Designing a minibinder against a bacterial DinB family protein

Our target is a bacterial protein of the DinB family, with this sequence: MEMKAYLIEIFEYNSSTNKKLLEKIELLPDREESIKLFSHLINCQYKWFARILKTPGYEKMDWWIPVYDFNKLEEEWNNSVQNWFDYLNTKTEDQLAAETNFIGYDGSLWAATPKDIALQLNYHSIHHRAQIQTLIRQQGVEPDFVDYIGTKYRRLG

We start from this 64-residue minibinder: MTEEEKIVLEEVQTANQLQFYLLQLARANGASSERIEEIRSAVNAAKDDMSEETRLALIRRFLN

This is the structural model for those sequences.
Amino acid sequence: MEMKAYLIEIFEYNSSTNKKLLEKIELLPDREESIKLFSHLINCQYKWFARILKTPGYEKMDWWIPVYDFNKLEEEWNNSVQNWFDYLNTKTEDQLAAETNFIGYDGSLWAATPKDIALQLNYHSIHHRAQIQTLIRQQGVEPDFVDYIGTKYRRLG
Amino acid sequence: MTEEEKIVLEEVQTANQLQFYLLQLARANGASSERIEEIRSAVNAAKDDMSEETRLALIRRFLN
């Protein structure tokens, strides 16, 4: 499996898993922190995309703002993921492995590869998904079982 | 074509990428809701022909 195809598969798994969280978040007596964390995932998807495309003003985009209304979360998440599917399908393996430059918060210049940025978005999502699952469980709702290997393994015999 | 335009065209190739780019540019410039909708409409109308010429024309049209 080539790097691009693997990245697309990881985004598909991550997106499916995150959208299932929304069903549980809806049930929470206090959804505020879960909505904030989910919005943060969306904001990071948009800001990293803006950095790669070098859109004017990307350095002023906030990692934590906006905090979306709950009923907008799925739409905004889907749009942000579609940006990344479109990008990954557009680029070659070599382009995904090549460095891109961006200006950090303090004006400093940094470099990373699109493949590592894509990986970071998915690792970052795992981190905050675990926090949201804890918030769900702490409020008496059972979160869905989430285990990547469960999508891959099979029983022999 | 300027060097800045060449750089943008290398990164912005699809209708989705172009729309995102133009909307971010418009928001950075404080554009009205009418301007936002004009951009969405123009990109959608051209979505089946995202040649370099088309993308460049749309970028120039919505600059400022």
């Amino acid at each position: 499996m080539e790097m691009k195809a693997y990245l697309i598969e990881i985004f598909e798994y991550n997106s499916s898993t995150n959208k299932k969280l929304l069903e549980k978040i809806e049930l929470l007596p206090d959804r505020e922190e879960s909505i904030k964390l989910f919005s943060h995932l969306i904001n990071c998807q948009y800001k990293w995309f803006a950095r790669i495309l070098k859109t004017p003003g990307y350095e002023k985009m906030d990692w934590w703002i906006p905090v979306y209304d709950f009923n907008k979360l799925e739409e905004e998440w889907n749009n942000s993921v579609q940006n990344w599917f479109d990008y990954l399908n557009t680029k070659t393996e070599d382009q995904l492995a090549a460095e891109t430059n961006f200006i950090g918060y303090d004006g400093s210049l940094w470099a990373a590869t699109p493949k590592d940025i894509a990986l970071q978005l998915n690792y970052h999502s795992i981190h905050h998904r675990a926090q949201i699952q804890t918030l769900i469980r702490q409020q008496g709702v059972e979160p869905d079982f989430v285990d990547y290997i469960g999508t891959k393994y099979r029983r022999l015999g | 074509m300027t060097e800045e335009e060449k750089i943008v065209l290398e990164e912005v190739q699809t209708a989705n990428q172009l729309q995102f780019y133009l909307l971010q540019l418009a928001r950075a410039n404080g554009a009205s809701s009418e301007r936002i909708e004009e951009i969405r409409s123009a990109v959608n109308a051209a979505k089946d022909d995202m040649s370099e010429e088309t993308r460049l024309a749309l970028i120039r049209r919505f600059l400022n």

The site spans two target helices and a loop. One helix offers hydrophobic F49, A50 and L53, the loop adds T55 and P56, and the other helix presents polar N83, D86 and T90, with K91 just beyond. Every structure and binding outcome here is predicted; nothing is measured. We compare each design with the best so far, which we call the template.

We begin with E to Y at position 11, where the binder's glutamate touches target L53 and forms a salt bridge with K91. Binding-wise, this variant is predicted to be severely impaired. It has no reliable placement on the target, perhaps because a bulky ring fits this spot poorly.

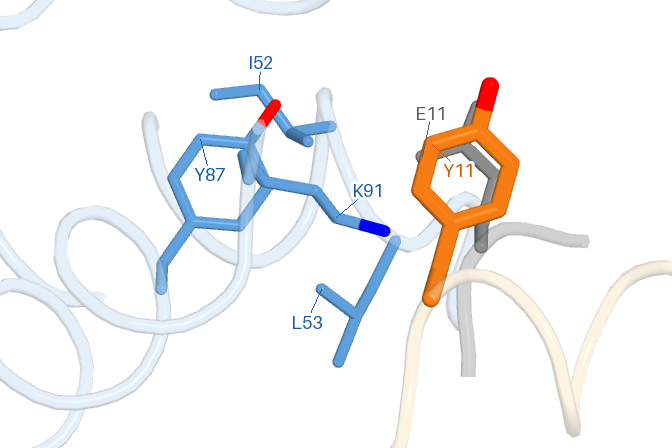
E to Y at position 11, with the old side chain gray, the new one orange, and target residues including L53 and K91 blue. These views use one predicted model apiece and draw its polar contacts as dashes; some don't hold up in repeat predictions, and the text doesn't count them.

Next is Q to Y at position 24, whose glutamine rests against target T55. The predicted effect is that binding gets much weaker. No convincing complex emerges, and tyrosine may be too large beside the target's loop.

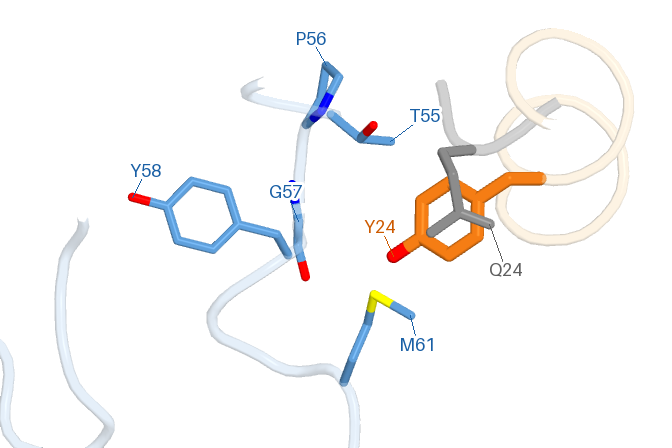
Q to Y at position 24, near target T55, P56 and M61.

Now take Y to Q at position 21, where the ring lies against target T55 and P56. This binder is expected to bind far less avidly than the template. Its placement becomes uncertain, suggesting that glutamine cannot replace a broad ring against proline.

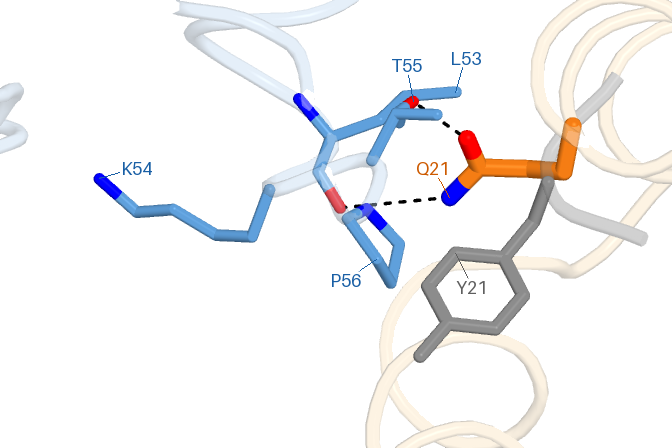
Y to Q at position 21, near target T55 and P56.

We pair E to D at position 10 with N to Y at position 16. The glutamate grazes target K91, while the asparagine hydrogen-bonds to N83 and touches D86. Predicted binding is badly impaired. Without a dependable structure, we cannot assign blame.

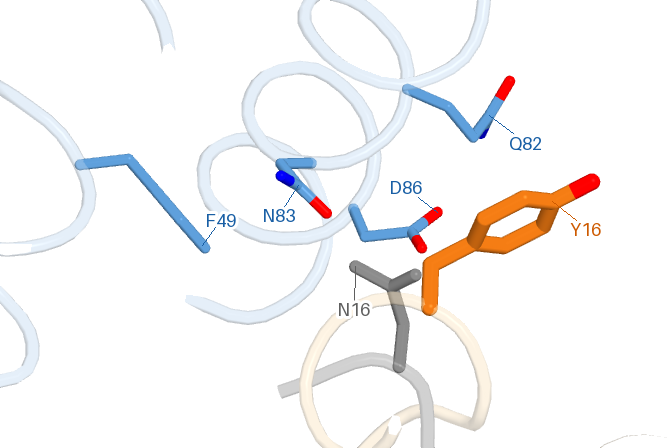
N to Y at position 16, near target N83 and D86.

Consider N to K at position 16 with Q to L at position 17. The asparagine hydrogen-bonds to target N83, and the glutamine to D86 and T90 while touching L53. The predicted effect is much weaker binding. No clear arrangement appears, possibly because both amides leave the polar patch together.

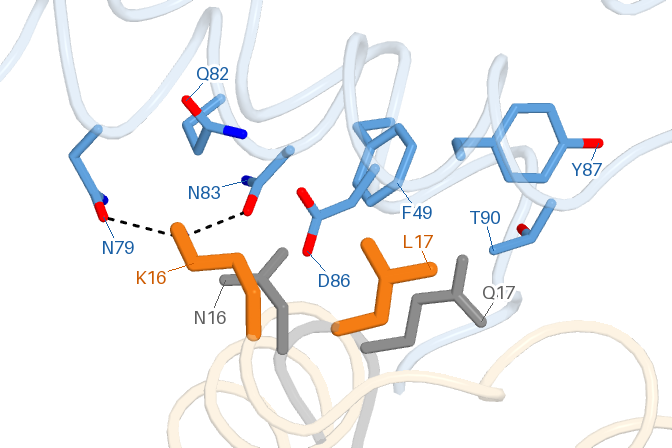
N to K at position 16 and Q to L at position 17, near target N83, D86 and T90.

Another design combines I to Y at position 7, which has no steady contact, with N to H at position 16, the partner of target N83. By prediction, it should bind more avidly than the template. Binder Y7 hydrogen-bonds to the target's L53 backbone and touches K54. Binder H16 hydrogen-bonds to the target's N79 backbone and meets Q82 and N83. Nearby, binder V12 gains target L53, while binder Q17 trades L53 for F49 and loses its hydrogen bond to D86. The two polar rings plausibly widen the grip, though we cannot divide the credit. Both changes enter the template.

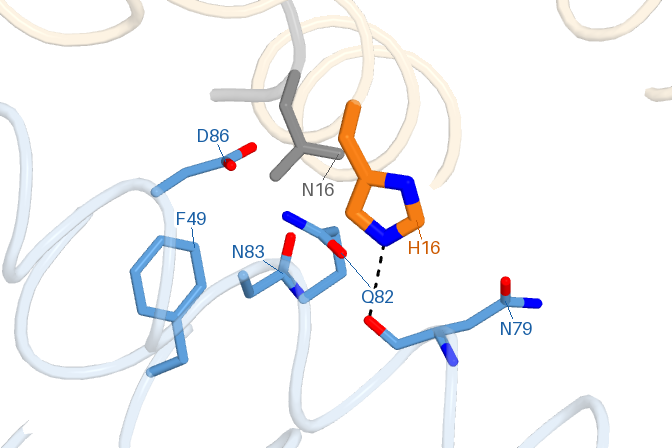
N to H at position 16, near target N79, Q82 and N83.

Then comes T to S at position 14, a binder loop residue that hydrogen-bonds to target D86. Binding-wise, the modelled variant is essentially unchanged. Serine keeps that bond, so threonine's methyl group seems to add little. The template retains threonine.

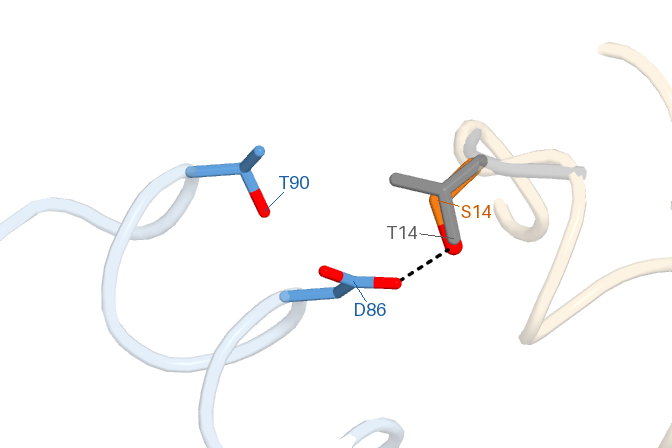
T to S at position 14, near target D86 and T90.

We turn to H to Q at position 16 with L to K at position 25. The histidine meets target N79, Q82 and N83, and the leucine touches P56. The predicted effect is that binding gets far weaker. The binder cannot be placed reliably; losing the ring may matter, but the pairing leaves that open.

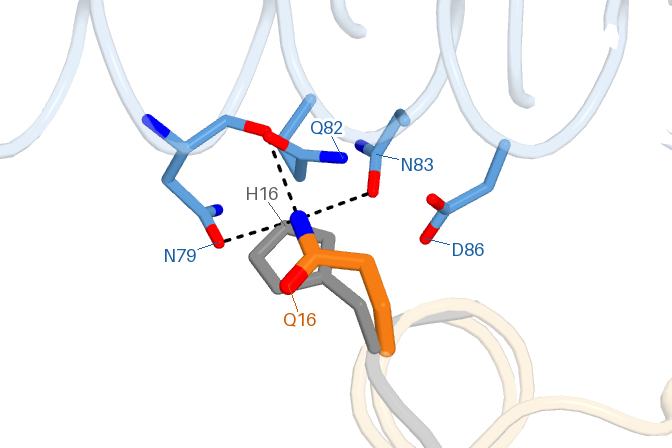
H to Q at position 16, near target N79, Q82 and N83.

What about Y to L at position 7 with L to I at position 25? The old residues meet target L53 and K54, and P56, respectively. We expect this binder to bind much less avidly than the template. Binder I25 touches target T55 and P56, but binder L7 has no steady partner and binder F20 loses T55. Those losses probably outweigh the gains, which include a backbone hydrogen bond between binder E10 and target K91.

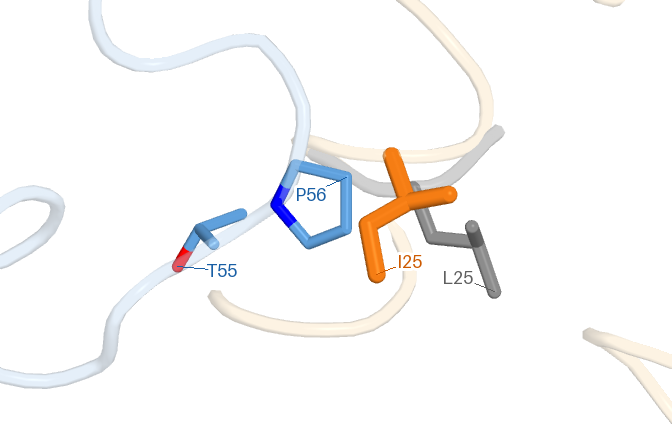
L to I at position 25, near target T55 and P56.

Next come Y to M at position 7 and H to L at position 16, whose rings hydrogen-bond to the target backbone at L53 and N79. Computed binding is greatly impaired. There is no trustworthy complex, perhaps because neither hydrophobic replacement can make those bonds.

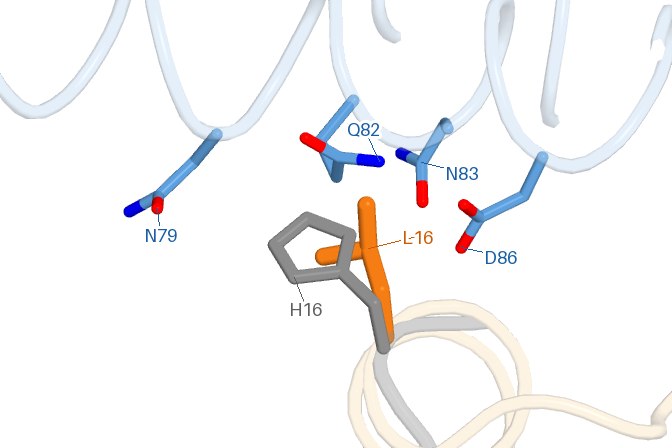
H to L at position 16, laid onto the earlier design's pose, near target N79 and N83.

In the binder's loop, we try Q to S at position 13 and T to R at position 14. The glutamine brushes target T90, and the threonine hydrogen-bonds to D86. The expected effect is much weaker binding. Serine makes no steady contact, yet arginine touches target T90 and forms a salt bridge with D86, and binder H16 gains a hydrogen bond to N83. These contacts do not explain the result.

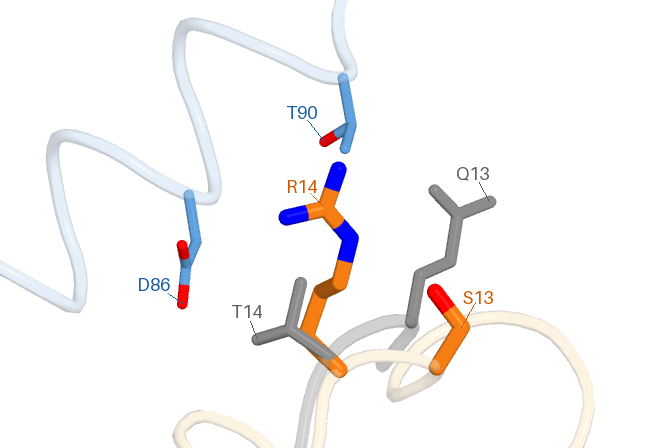
Q to S at position 13 and T to R at position 14, near target D86 and T90.

Now Y to F at position 7 accompanies Q to D at position 24. The tyrosine hydrogen-bonds to target L53, and the glutamine touches T55 and M61. This design is predicted to bind far less avidly than the template. Its position is unresolved; the missing hydroxyl or the shorter, charged aspartate could be responsible.

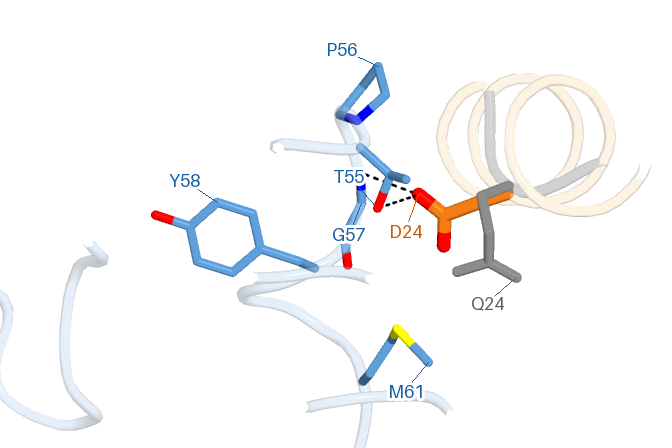
Q to D at position 24, near target T55 and M61.

Take E to V at position 11 with Y to F at position 21. The glutamate pairs with target K91, and the tyrosine contacts L53, T55 and P56. Binding-wise, the variant is predicted to be impaired. Valine touches target L53 and Y87 but offers no charge, and phenylalanine misses P56. Binder Y7 shifts its hydrogen bond to target I52, and binder F20 loses T55. A looser hold on the target's loop may contribute.

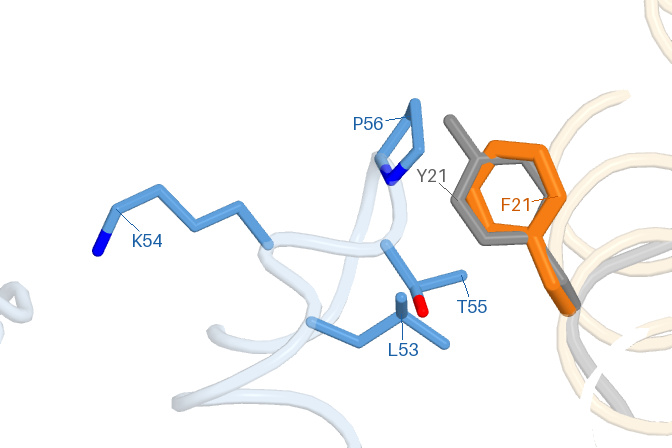
Y to F at position 21, near target L53, T55 and P56.

We then combine E to S at position 11 with L to I at position 25, changing the partners of target K91 and P56. Binding is predicted to get much weaker. No dependable arrangement remains to tell us why.

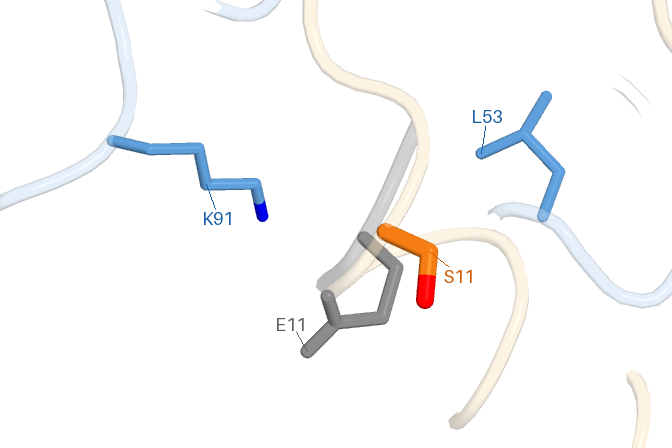
E to S at position 11, near target L53 and K91.

Next is Q to H at position 17, where glutamine lies against target F49 and D86. This binder is expected to bind far more avidly than the template. Histidine keeps both contacts, adds target N83 and Y87, and hydrogen-bonds to the N83 backbone. Binder H16 also gains a bond to N83, although binder E11 loses its salt bridge. The ring probably fills the space between the target helices better. We carry this change forward.

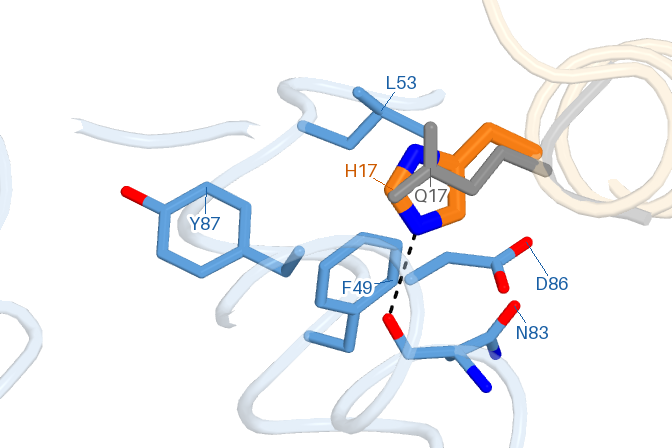
Q to H at position 17, near target F49, N83 and Y87.

Consider F to L at position 20, whose ring contacts target Y46, F49, A50, T55 and N83. Modelled binding is severely impaired. We get no credible placement, suggesting that the smaller leucine cannot fill this partly aromatic pocket.

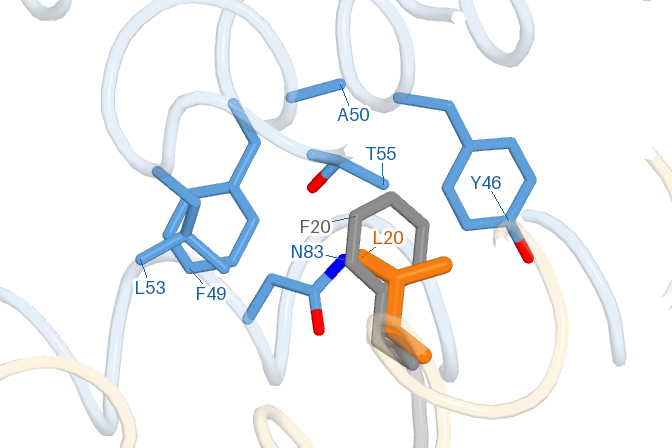
F to L at position 20, near target Y46, F49 and A50.

In that same pocket, F to Y at position 20 comes with T to S at position 14, the partner of target D86. The computed effect is far weaker binding. The complex is uncertain, but serine alone is tolerated in an earlier template, so suspicion falls on burying tyrosine's hydroxyl.

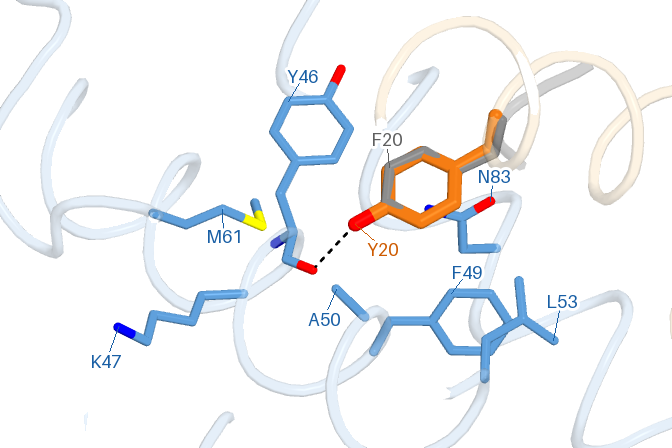
F to Y at position 20, near target Y46, F49 and A50.

We pair H to M at position 17 with L to K at position 25. The histidine contacts target F49, N83, D86 and Y87, and the leucine touches P56. By prediction, this design should bind more avidly than the template. Methionine keeps all those partners except N83, and lysine still meets P56. Binder E11 regains its salt bridge and adds a backbone hydrogen bond with target K91, while binder Q13 hydrogen-bonds to target T90. Flexible methionine may let its neighbours settle, though neither change is tested alone. Both join the template.

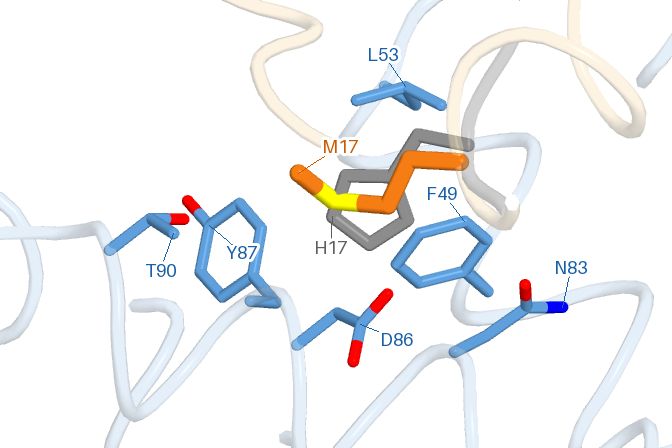
H to M at position 17, near target F49, D86 and Y87.

Now take H to G at position 16 with A to W at position 28. The histidine hydrogen-bonds to target N79 and N83, and the alanine touches P56. Binding-wise, the computed variant is impaired. Tryptophan reaches target P56, G57 and K60, but glycine only skims N83 and D86, and the new hydrogen bonds of binder E11 and Q13 disappear. The added loop contact apparently cannot repay these losses.

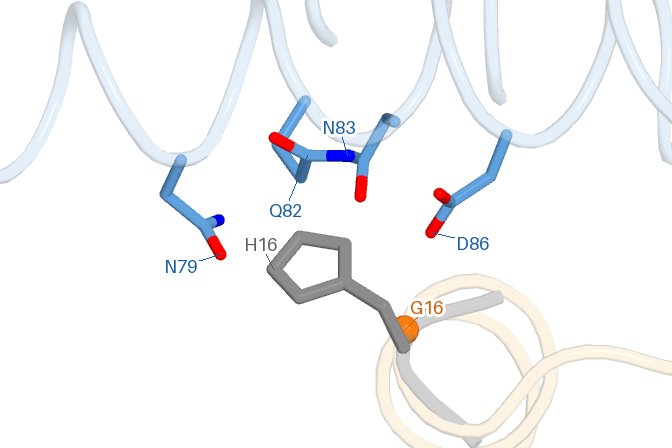
H to G at position 16, near target N79, Q82 and N83.

The best design carries I to Y at position 7, N to H at position 16, Q to M at position 17 and L to K at position 25. It has a confidently modelled interface and far better predicted binding than the start. Here is its sequence: MTEEEKYVLEEVQTAHMLQFYLLQKARANGASSERIEEIRSAVNAAKDDMSEETRLALIRRFLN

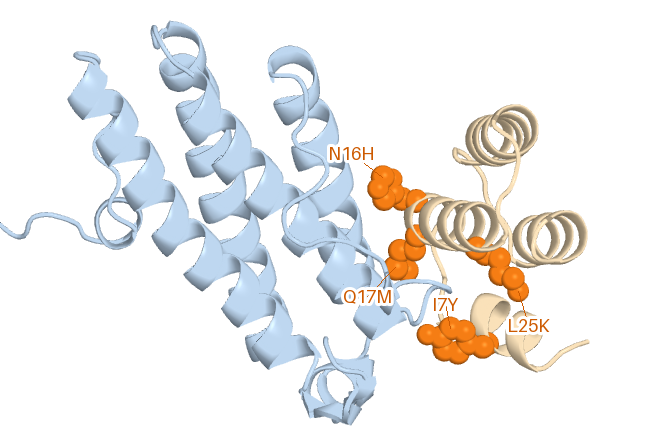
The final complex, with the target pale blue, the binder pale orange and the changed side chains as orange spheres.

So what does this target want? At the centre, the predictions favor phenylalanine at binder position 20 and methionine or histidine at 17, both against target F49. Along the target's loop they favor tyrosine at 21 and glutamine at 24, with lysine accepted at 25. Around the edge they favor polar partners: tyrosine at 7 and histidine at 16 reaching the target backbone, a small hydroxyl side chain at 14 for target D86, and glutamate at 11 near target K91.

The predictions argue against tyrosine at 11 or 24, glutamine at 21 and leucine at 20. With less certainty, because those changes come in pairs, they also discourage tyrosine at 20, arginine at 14, and giving up the hydrogen-bonding rings at 7 and 16.